The target is a MarR family transcriptional regulator.

Target sequence: MKPRDVDPTDVRVLERNYDYAQKNVWLLAMWYECETKRMVELLAKHGIELSRNDRRQFGAYYRSLQRSREM

Starting antibody Fv, numbered sequentially along each chain: VH: QVQLVQSGAEVKKPGASVKVSCKASGYTFTDYDINWVRQAPGQGLEWMGWIFPERGKANYAQKVQGRVTMTADTSTSTAYMDLRSLRSDDTAVYYCARDGEEDLGEVIQVWGQGTTVTVSS VL: DIVMTQTPLSLSVTPGQPASISCKSSQSLLSPNGINNLYWYLQKPGQPPQLLIYKASNRLSGVPDRFSGSGSGTDFTLKISRVEAEDVGIYYCMQDLNETSTFGQGTKVEIK

Modelled complex:
């Protein structure tokens, strides 16, 4: 499934689409037509938790973004 | 150096509960999932579940769903696995193991030394 | 749960000879980004398991190049090009595709 009419600033839509993407940030980025790291940035910005599998790949980057925003 | 140190051996009767601890050191405890894996005598490895300490979120293997609770105490950097309604076939060595992280170019998995739980009448 | 089936369950190998272990999953382990969520572990006698191969074919740093993993989807193979005495133990495949994990039954490798 590929989302249509997506708004990356709406946290409820982004959360739902992450679920539809099997909680796979690479697939979500493909659906939003952006780079994977950009999608990780959007998930971090909105406080959307990474899946276990995405934490193993992007956890350090995600955490660095959250610490940066807290400053 | 990353290290997981588990609590000591336990002997229990059927119907009792056991709580195994796994104390982490050498890394930021809240950043990584902890898995629990058991191995009955002479048998293979059986994954039981994981916990993500930062959120206290856990996921369990279907076979033990309803009998197991995994928790984490972030103030002591210690993960716990509580298995209830013990049966003789729960006799095993129980391991905790930390996931690795690949976005740093590393795949690191660290295992505890194991905790023997014996369930006998 | 995804069932992981290993064959053979036991191998007895003359030193220096090759060994091959098969692992089959009840479902495809291929994720949308082309990654196979399949891992190989070795458990030496009296020790916890240790990771050898991640994502089907990638050797962990420090693992000898005589170990190689291959396969995709549902069929995977671990090969040891020349078995050495230190390779004795039980080999497990493991999957972690959908937030859960499952081990194969294990393959015991011995030197004859």
């Amino acid at each position: 499934m590929k989302p249509r009419d997506v708004d990356p600033t709406d946290v409820r839509v982004l959360e739902r689409n992450y679920d539809y993407a099997q909680k796979n940030v690479w697939l979500l980025a493909m659906w939003y037509e952006c780079e994977t790291k950009r999608m990780v940035e959007l998930l971090a910005k909105h406080g959307i938790e990474l899946s276990r599998n995405d934490r193993r790949q992007f956890g350090a980057y995600y955490r660095s973004l959250q610490r940066s925003r807290e400053m | 150096q990353v290290q997981l140190v588990q609590s000591g051996a336990e002997v229990k009767k059927p119907g009792a509960s056991v709580k195994v601890s796994c104390k982490a050191s050498g890394y930021t405890f809240t950043d990584y999932d902890i898995n629990w894996v058991r191995q009955a005598p002479g048998q293979g490895l059986e994954w039981m579940g994981w916990i993500f300490p930062e959120r206290g979120k856990a996921n369990y293997a279907q076979k033990v769903q309803g009998r197991v609770t995994m928790t984490a105490d972030t103030s002591t950097s210690t993960a716990y696995m509580d298995l209830r309604s013990l049966r003789s076939d729960d006799t095993a060595v129980y391991y905790c193991a930390r996931d690795g992280e690949e976005d740093l170019g590393e795949v690191i998995q660290v295992w505890g030394q194991g905790t023997t739980v014996t369930v006998s009448s | 749960d995804i069932v992981m089936t290993q064959t053979p369950l036991s191998l007895s190998v003359t030193p220096g000879q090759p060994a091959s272990i098969s692992c089959k999953s009840s479902q495809s382990l291929l994720s949308p980004n082309g990654i196979n969520n399949l891992y190989w572990y070795l458990q030496k006698p009296g020790q916890p398991p240790q990771l050898l191969i991640y994502k089907a074919s990638n050797r962990l740093s420090g693992v000898p190049d005589r170990f190689s993993g291959s396969g995709s989807g549902t069929d995977f193979t671990l090969k040891i090009s020349r078995v050495e005495a230190e390779d004795v133990g039980i080999y497990y495949c493991m999957q972690d595709l959908n937030e859960t994990s499952t081990f194969g039954q294990g393959t015991k490798v011995e030197i004859k």

All structures and outcomes here come from comparing computed models of the complex, and none is measured.

## Round 1: L:S101D

The swap L:S101D, in the light chain's CDR-L3, improves predicted binding and is carried forward. Serine makes a hydrogen bond to target R52, whereas aspartate forms salt bridges with both R52 and R56 (target residues carry no prefix). A negative charge beside these helical arginines is the likely benefit, and it appears to outweigh the contacts that heavy-chain H:E101 loses with G59 and A60.

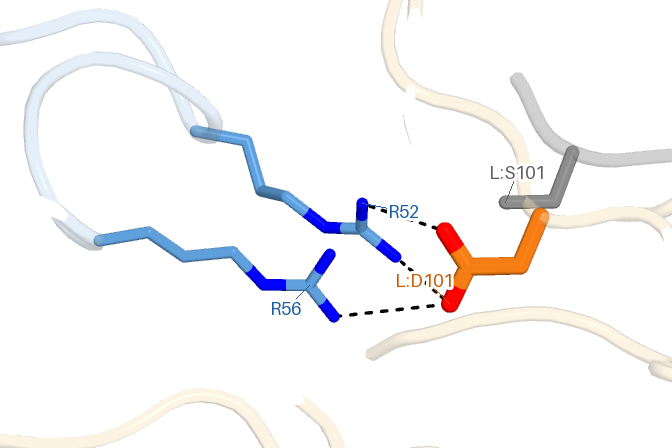
L:S101D beside R52 and R56, with the old side chain in gray, the new one in orange and target residues in blue. Only one of the repeated predictions is pictured each time, with dashes for its possible hydrogen bonds; the text follows the consensus of the predictions, so the two can differ.

## Round 2: H:D31Y and H:E102Q

Pairing H:D31Y in CDR-H1 with H:E102Q in CDR-H3 leaves predicted binding about the same, and neither is kept. Tyrosine still rests against R63 but gives up the backbone hydrogen bond to it and the salt bridges with R63 and R67. Glutamine settles against Q57, which the glutamate only grazed. The two effects may be small, or they may cancel.

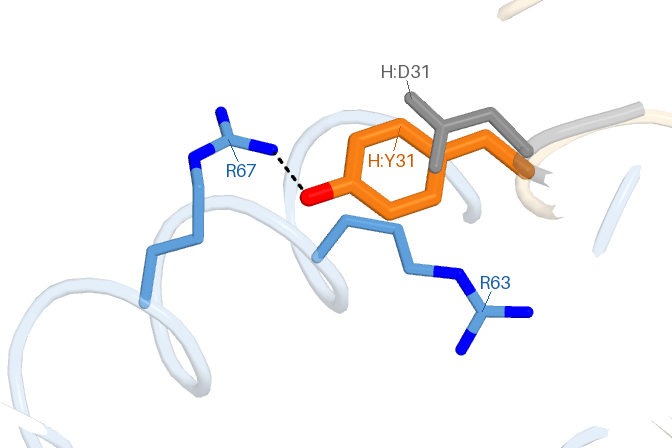
H:D31Y with target R63 and R67.

## Round 3: H:D99Q and L:K55H

With H:D99Q in CDR-H3 and L:K55H in CDR-L2, the design is predicted to bind more weakly, so both are dropped. Glutamine stays against R56 but replaces a salt bridge with a hydrogen bond, while histidine loses the lysine's faint contact with Q57. Removing a charged partner of R56 is a plausible cause, although the swaps are not tested separately.

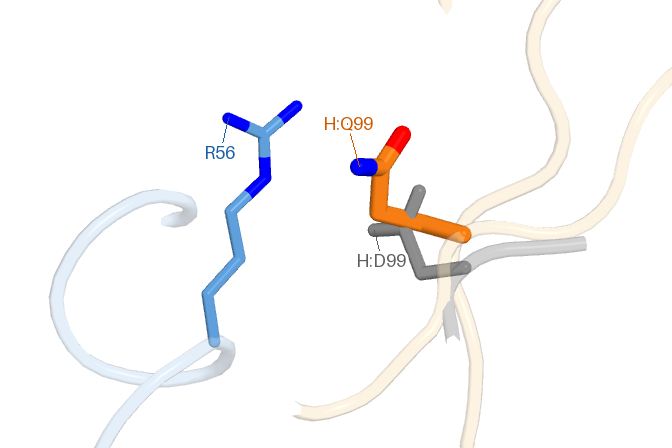
H:D99Q next to target R56.

## Round 4: H:F52W and H:E106L

H:F52W in CDR-H2 and H:E106L in CDR-H3 together make no clear difference to predicted binding, and the round 1 design stands. The larger tryptophan ring keeps the phenylalanine's contact with target R55 and also reaches E49. Leucine only brushes R56, where the glutamate lay against it. Nearby, H:E102 gains contacts with R56, G59 and A60, without a net benefit.

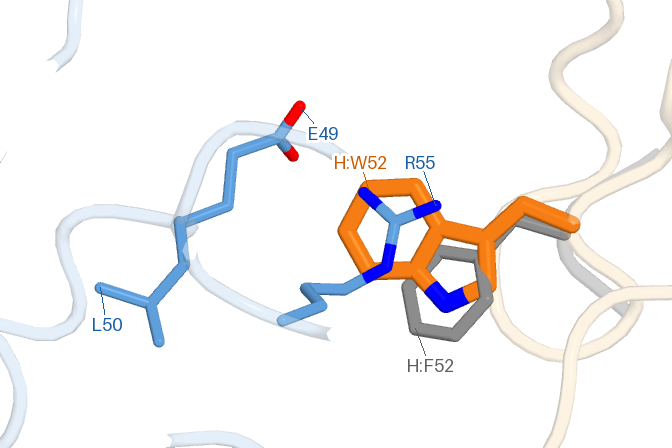
H:F52W with target E49, L50 and R55.

## Round 5: L:K55T and L:D101E

The combination of L:K55T and L:D101E is disfavored by the calculation and set aside. Glutamate keeps the salt bridge to R52 but loses the one to R56, and H:D99 stops packing against R56. Threonine drops a marginal contact with Q57. The charge at L:101 is conserved, so the longer acid may simply be poorly placed to serve both arginines, though L:K55T could contribute.

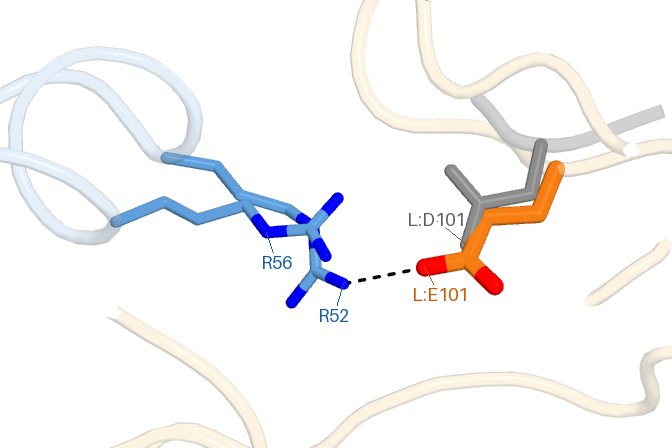
L:D101E beside target R52 and R56.

## Round 6: H:F52Y

After H:F52Y alone, predicted binding is essentially unchanged, and phenylalanine stays. Either ring lies against target R55. The tyrosine hydroxyl finds no steady partner, which probably explains why it adds nothing.

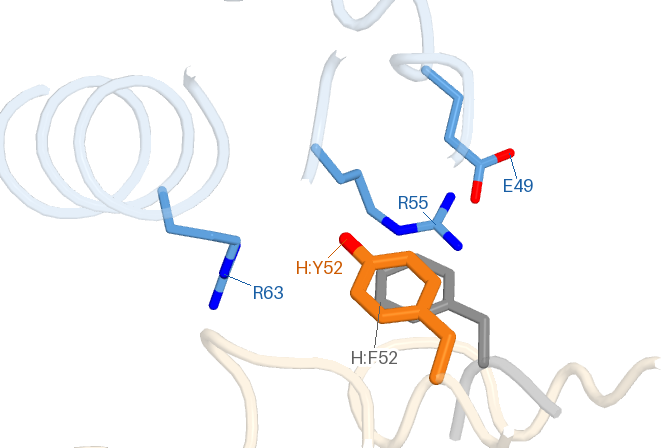
H:F52Y with target E49, R55 and R63.

## Round 7: H:D103G and H:V107G

Two CDR-H3 swaps, H:D103G and H:V107G, give a design that is predicted to bind more tightly and becomes the best design so far. H:D103 had no stable contact with the target, but the glycine makes backbone-to-backbone hydrogen bonds with R56 and Q57. At H:107, most of the valine's contact with R56 disappears. Meanwhile H:E102 gains packing against G59, a hydrogen bond to the A60 backbone and a salt bridge with R63.

Glycine takes little room and allows unusual backbone angles, so the pair may let the loop fit the target helix more closely. This round cannot divide the credit between them.

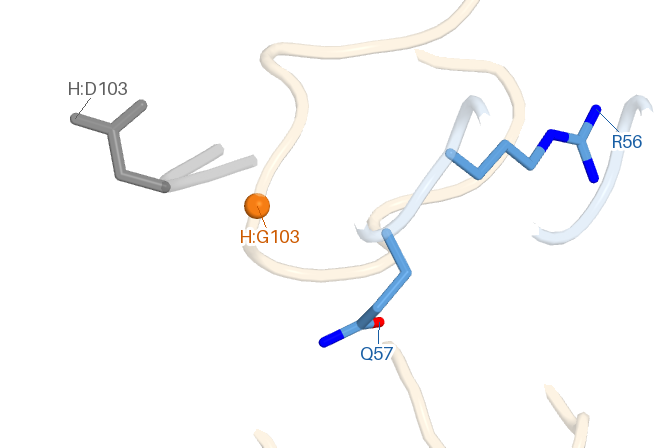
H:D103G with target R56 and Q57, the old binder overlaid on the new pose.

## Round 8: H:F52W

Tried by itself, H:F52W reduces predicted binding and is not kept. Tryptophan again adds E49 to the contact with target R55. Around R52, H:D33 gains a salt bridge and H:N35 a hydrogen bond, while L:N98 loses its backbone hydrogen bond. That exchange might be costly, but the contacts do not clearly explain the result.

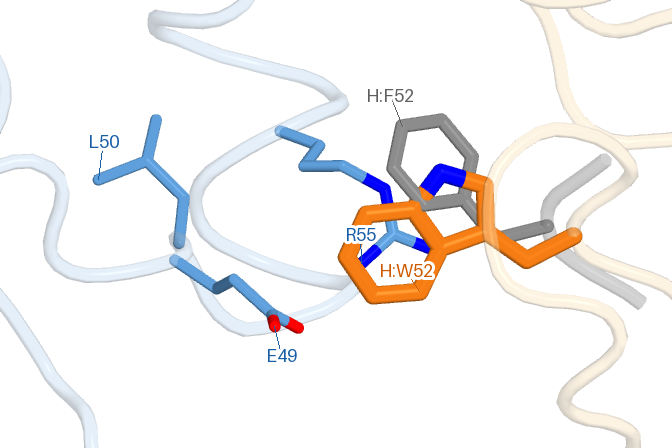
H:F52W near target E49, L50 and R55.

## Round 9: H:G103I and L:D96E

H:G103I with L:D96E, in CDR-L3, is strongly disfavored by the calculation, and both are discarded. Isoleucine loses the glycine's backbone hydrogen bonds to R56 and Q57. The glutamate retains a salt bridge with R56 and packs against it, but loses a backbone hydrogen bond to N53. Light-chain contacts with W26 and R52 also go. A branched side chain at H:103 probably obstructs the loop's close approach, although either swap could be responsible.

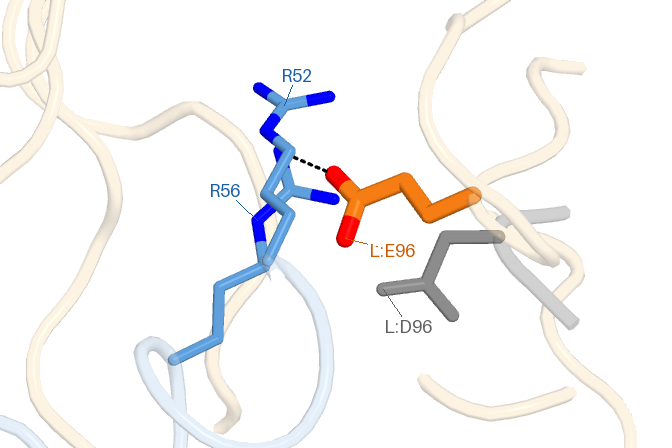
L:D96E with target R52 and R56.

## Round 10: H:F52N and H:G107V

The design carrying H:F52N and H:G107V is predicted to bind more weakly, leaving round 7 as the best design so far. Asparagine trades the ring's packing against target R55 for a hydrogen bond to E49. Valine regains its contact with R56, but backbone hydrogen bonds are lost between H:G103 and R56 and between L:N98 and R52. Both the missing ring and a more crowded CDR-H3 may matter.

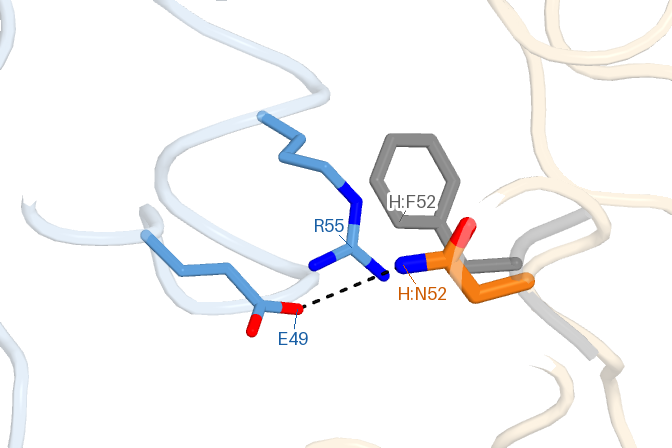
H:F52N beside target E49 and R55.

## Round 11: H:F52W, H:E102Q and H:Q109G

Combining H:F52W, H:E102Q and H:Q109G improves predicted binding, and all three are carried forward. Tryptophan spans target E49 and R55. Glutamine preserves the glutamate's contacts with R56, G59 and the A60 backbone, and meets R63 through a hydrogen bond in place of a salt bridge. H:109, in CDR-H3, has no lasting target contact before or after. H:N35 gains a hydrogen bond to R56, and H:G103 exchanges its bond to R56 for a further one to Q57.

Since H:F52W alone was disfavored, the gain seems to need one or both companions, perhaps through a change in loop shape.

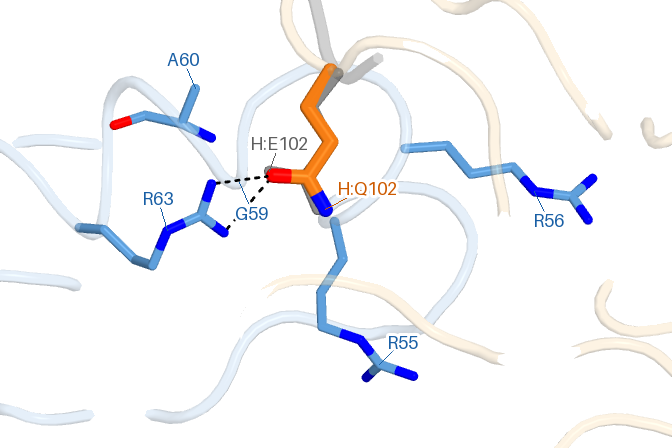
H:E102Q among target R55, R56, G59, A60 and R63.

## Round 12: H:G107V

The single swap H:G107V sharply reduces predicted binding, so glycine stays. Valine presses against R56, which glycine hardly reaches, and H:E54 gains a salt bridge with R63. However, hydrogen bonds are lost from H:Q102 to R63, from H:G103 to Q57 and from L:N98 to R52. This round isolates the value of H:G107, which probably gives neighboring residues the room or flexibility to form their own bonds.

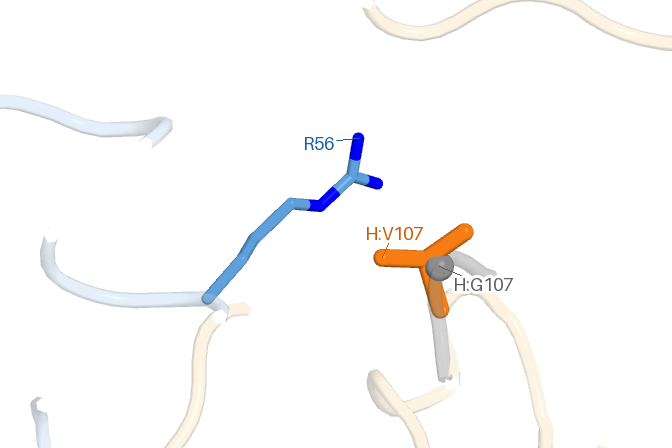
H:G107V next to target R56.

## Round 13: H:D31Y

On its own, H:D31Y leaves predicted binding roughly level and is not adopted. Tyrosine keeps the packing and backbone hydrogen bond with R63 while losing the salt bridges to R63 and R67. As in round 2, those bridges appear replaceable, perhaps because an aromatic ring against arginine compensates for them.

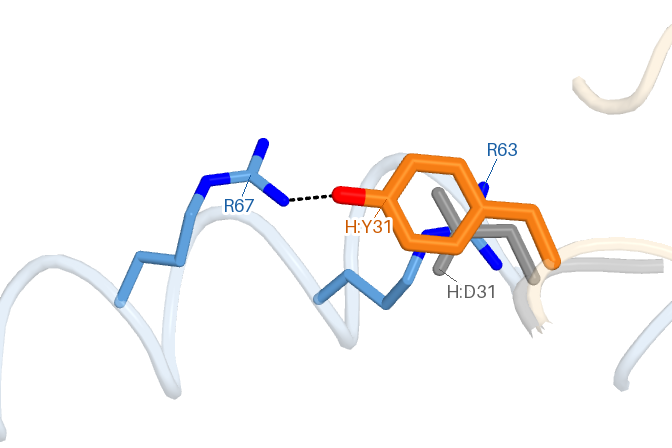
H:D31Y alongside target R63 and R67.

## Round 14: H:G103Y, H:I108E and L:D96W

With H:G103Y, H:I108E and L:D96W, the design is predicted to bind far more weakly, and none is kept. Tyrosine reaches K37, F58 and Y61 and retains the backbone-to-backbone bond with Q57, but loses the other bond to that residue. H:E108 lacks the isoleucine's slight contact with R56. Tryptophan replaces a salt bridge to R56 with packing and a backbone hydrogen bond.

The pose shifts, and H:D31 loses its polar contacts with R63. The bulky rings may force this move, but no single swap can be blamed.

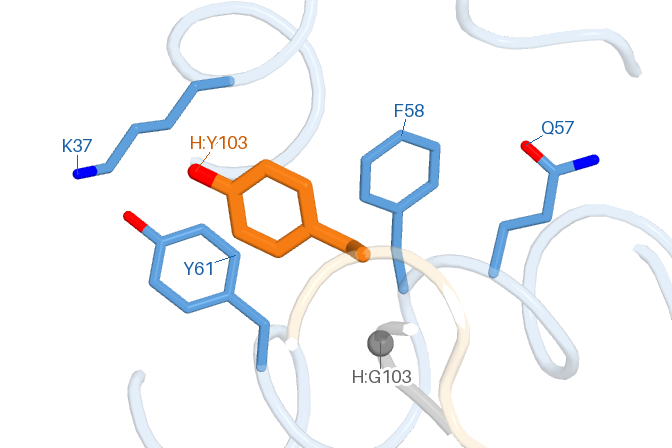
H:G103Y with target K37, Q57, F58 and Y61.

## Round 15: H:G105Y, L:K55Y and L:T100A

The set H:G105Y, L:K55Y and L:T100A is disfavored by the calculation and dropped. The original residues only skim the target: H:G105 at R56 and Q57, L:K55 at Q57, and L:T100 at R52. None of the replacements holds a contact. The cost may be indirect, as H:G103 and L:N98 lose backbone hydrogen bonds and H:N35 switches from R56 to R52. New salt bridges from H:D33 and H:D99 to R52 do not make up the difference.

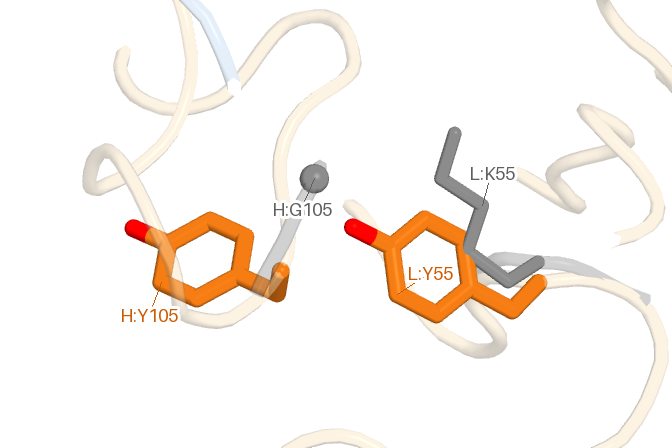
H:G105Y and L:K55Y, with the old binder overlaid on the new pose and no target residue close enough to draw.

## Round 16: L:K55Y and L:D96W

When L:K55Y is paired with L:D96W, predicted binding is reduced, and neither is retained. Tyrosine now makes a hydrogen bond to Q57. Tryptophan lies against R52 and R56 and bonds to R56 through its backbone, but the aspartate's salt bridge is gone. H:D99 and H:N35 also leave R56 for R52. As in rounds 3 and 5, the likely cost is that R56 loses acidic partners.

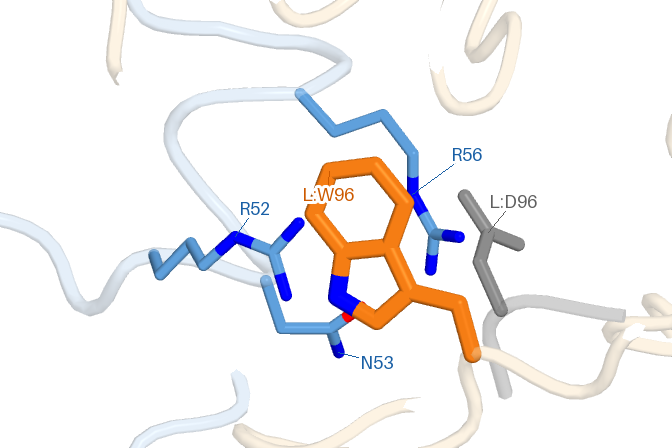
L:D96W with target R52, N53 and R56.

## The final design

The best design overall comes from round 11 and carries L:S101D, H:D103G, H:V107G, H:F52W, H:E102Q and H:Q109G. It is predicted to bind far more tightly than the start, with moderate confidence in the modelled interface.

Final sequence: VH: QVQLVQSGAEVKKPGASVKVSCKASGYTFTDYDINWVRQAPGQGLEWMGWIWPERGKANYAQKVQGRVTMTADTSTSTAYMDLRSLRSDDTAVYYCARDGEQGLGEGIGVWGQGTTVTVSS VL: DIVMTQTPLSLSVTPGQPASISCKSSQSLLSPNGINNLYWYLQKPGQPPQLLIYKASNRLSGVPDRFSGSGSGTDFTLKISRVEAEDVGIYYCMQDLNETDTFGQGTKVEIK

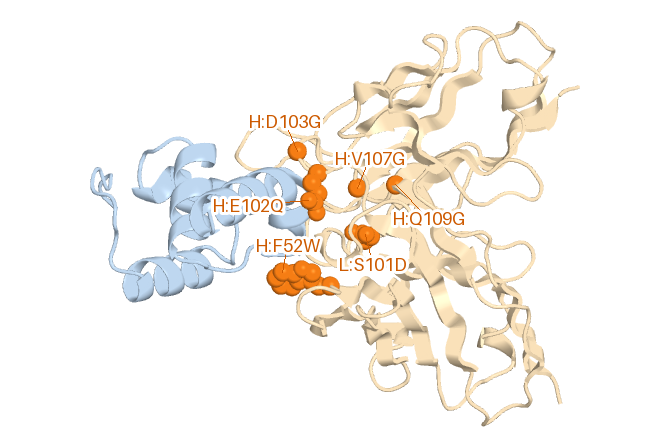
The whole final complex, with the target in pale blue, the binder in pale orange and side chains that differ from the start as orange spheres.

## What this target wants

The predictions favor short acidic side chains around target R52 and R56. L:D101 bridges both and has the clearest support, while H:D99 and L:D96 also pair with R56. Every design that lengthens or neutralizes one of these aspartates is disfavored, though always alongside other swaps.

In CDR-H3, the calculation favors glycine at H:103, whose backbone bonds to Q57, and at H:107, where valine is costly despite its added contact. Designs with bulky residues at H:103 or H:105 fare worse, again in combination. H:102 suits a long polar side chain, glutamine or glutamate, that reaches the A60 backbone and R63.

H:52 appears to suit an aromatic ring against target R55. Phenylalanine and tyrosine are comparable, and tryptophan is favored only together with H:E102Q and H:Q109G. H:31 accepts aspartate or tyrosine against R63. Other modelled contacts remain untested by swaps, including H:D33 with R55, H:W50 with R52, H:R55 and H:K57 with E49, L:N33 with W26, and L:L97 to L:E99 with R52 and N53.

Overall, the predictions favor keeping R56 surrounded by aspartates and preserving the backbone hydrogen bonds of CDR-H3 and CDR-L3, and they disfavor added bulk that gains packing at the expense of either.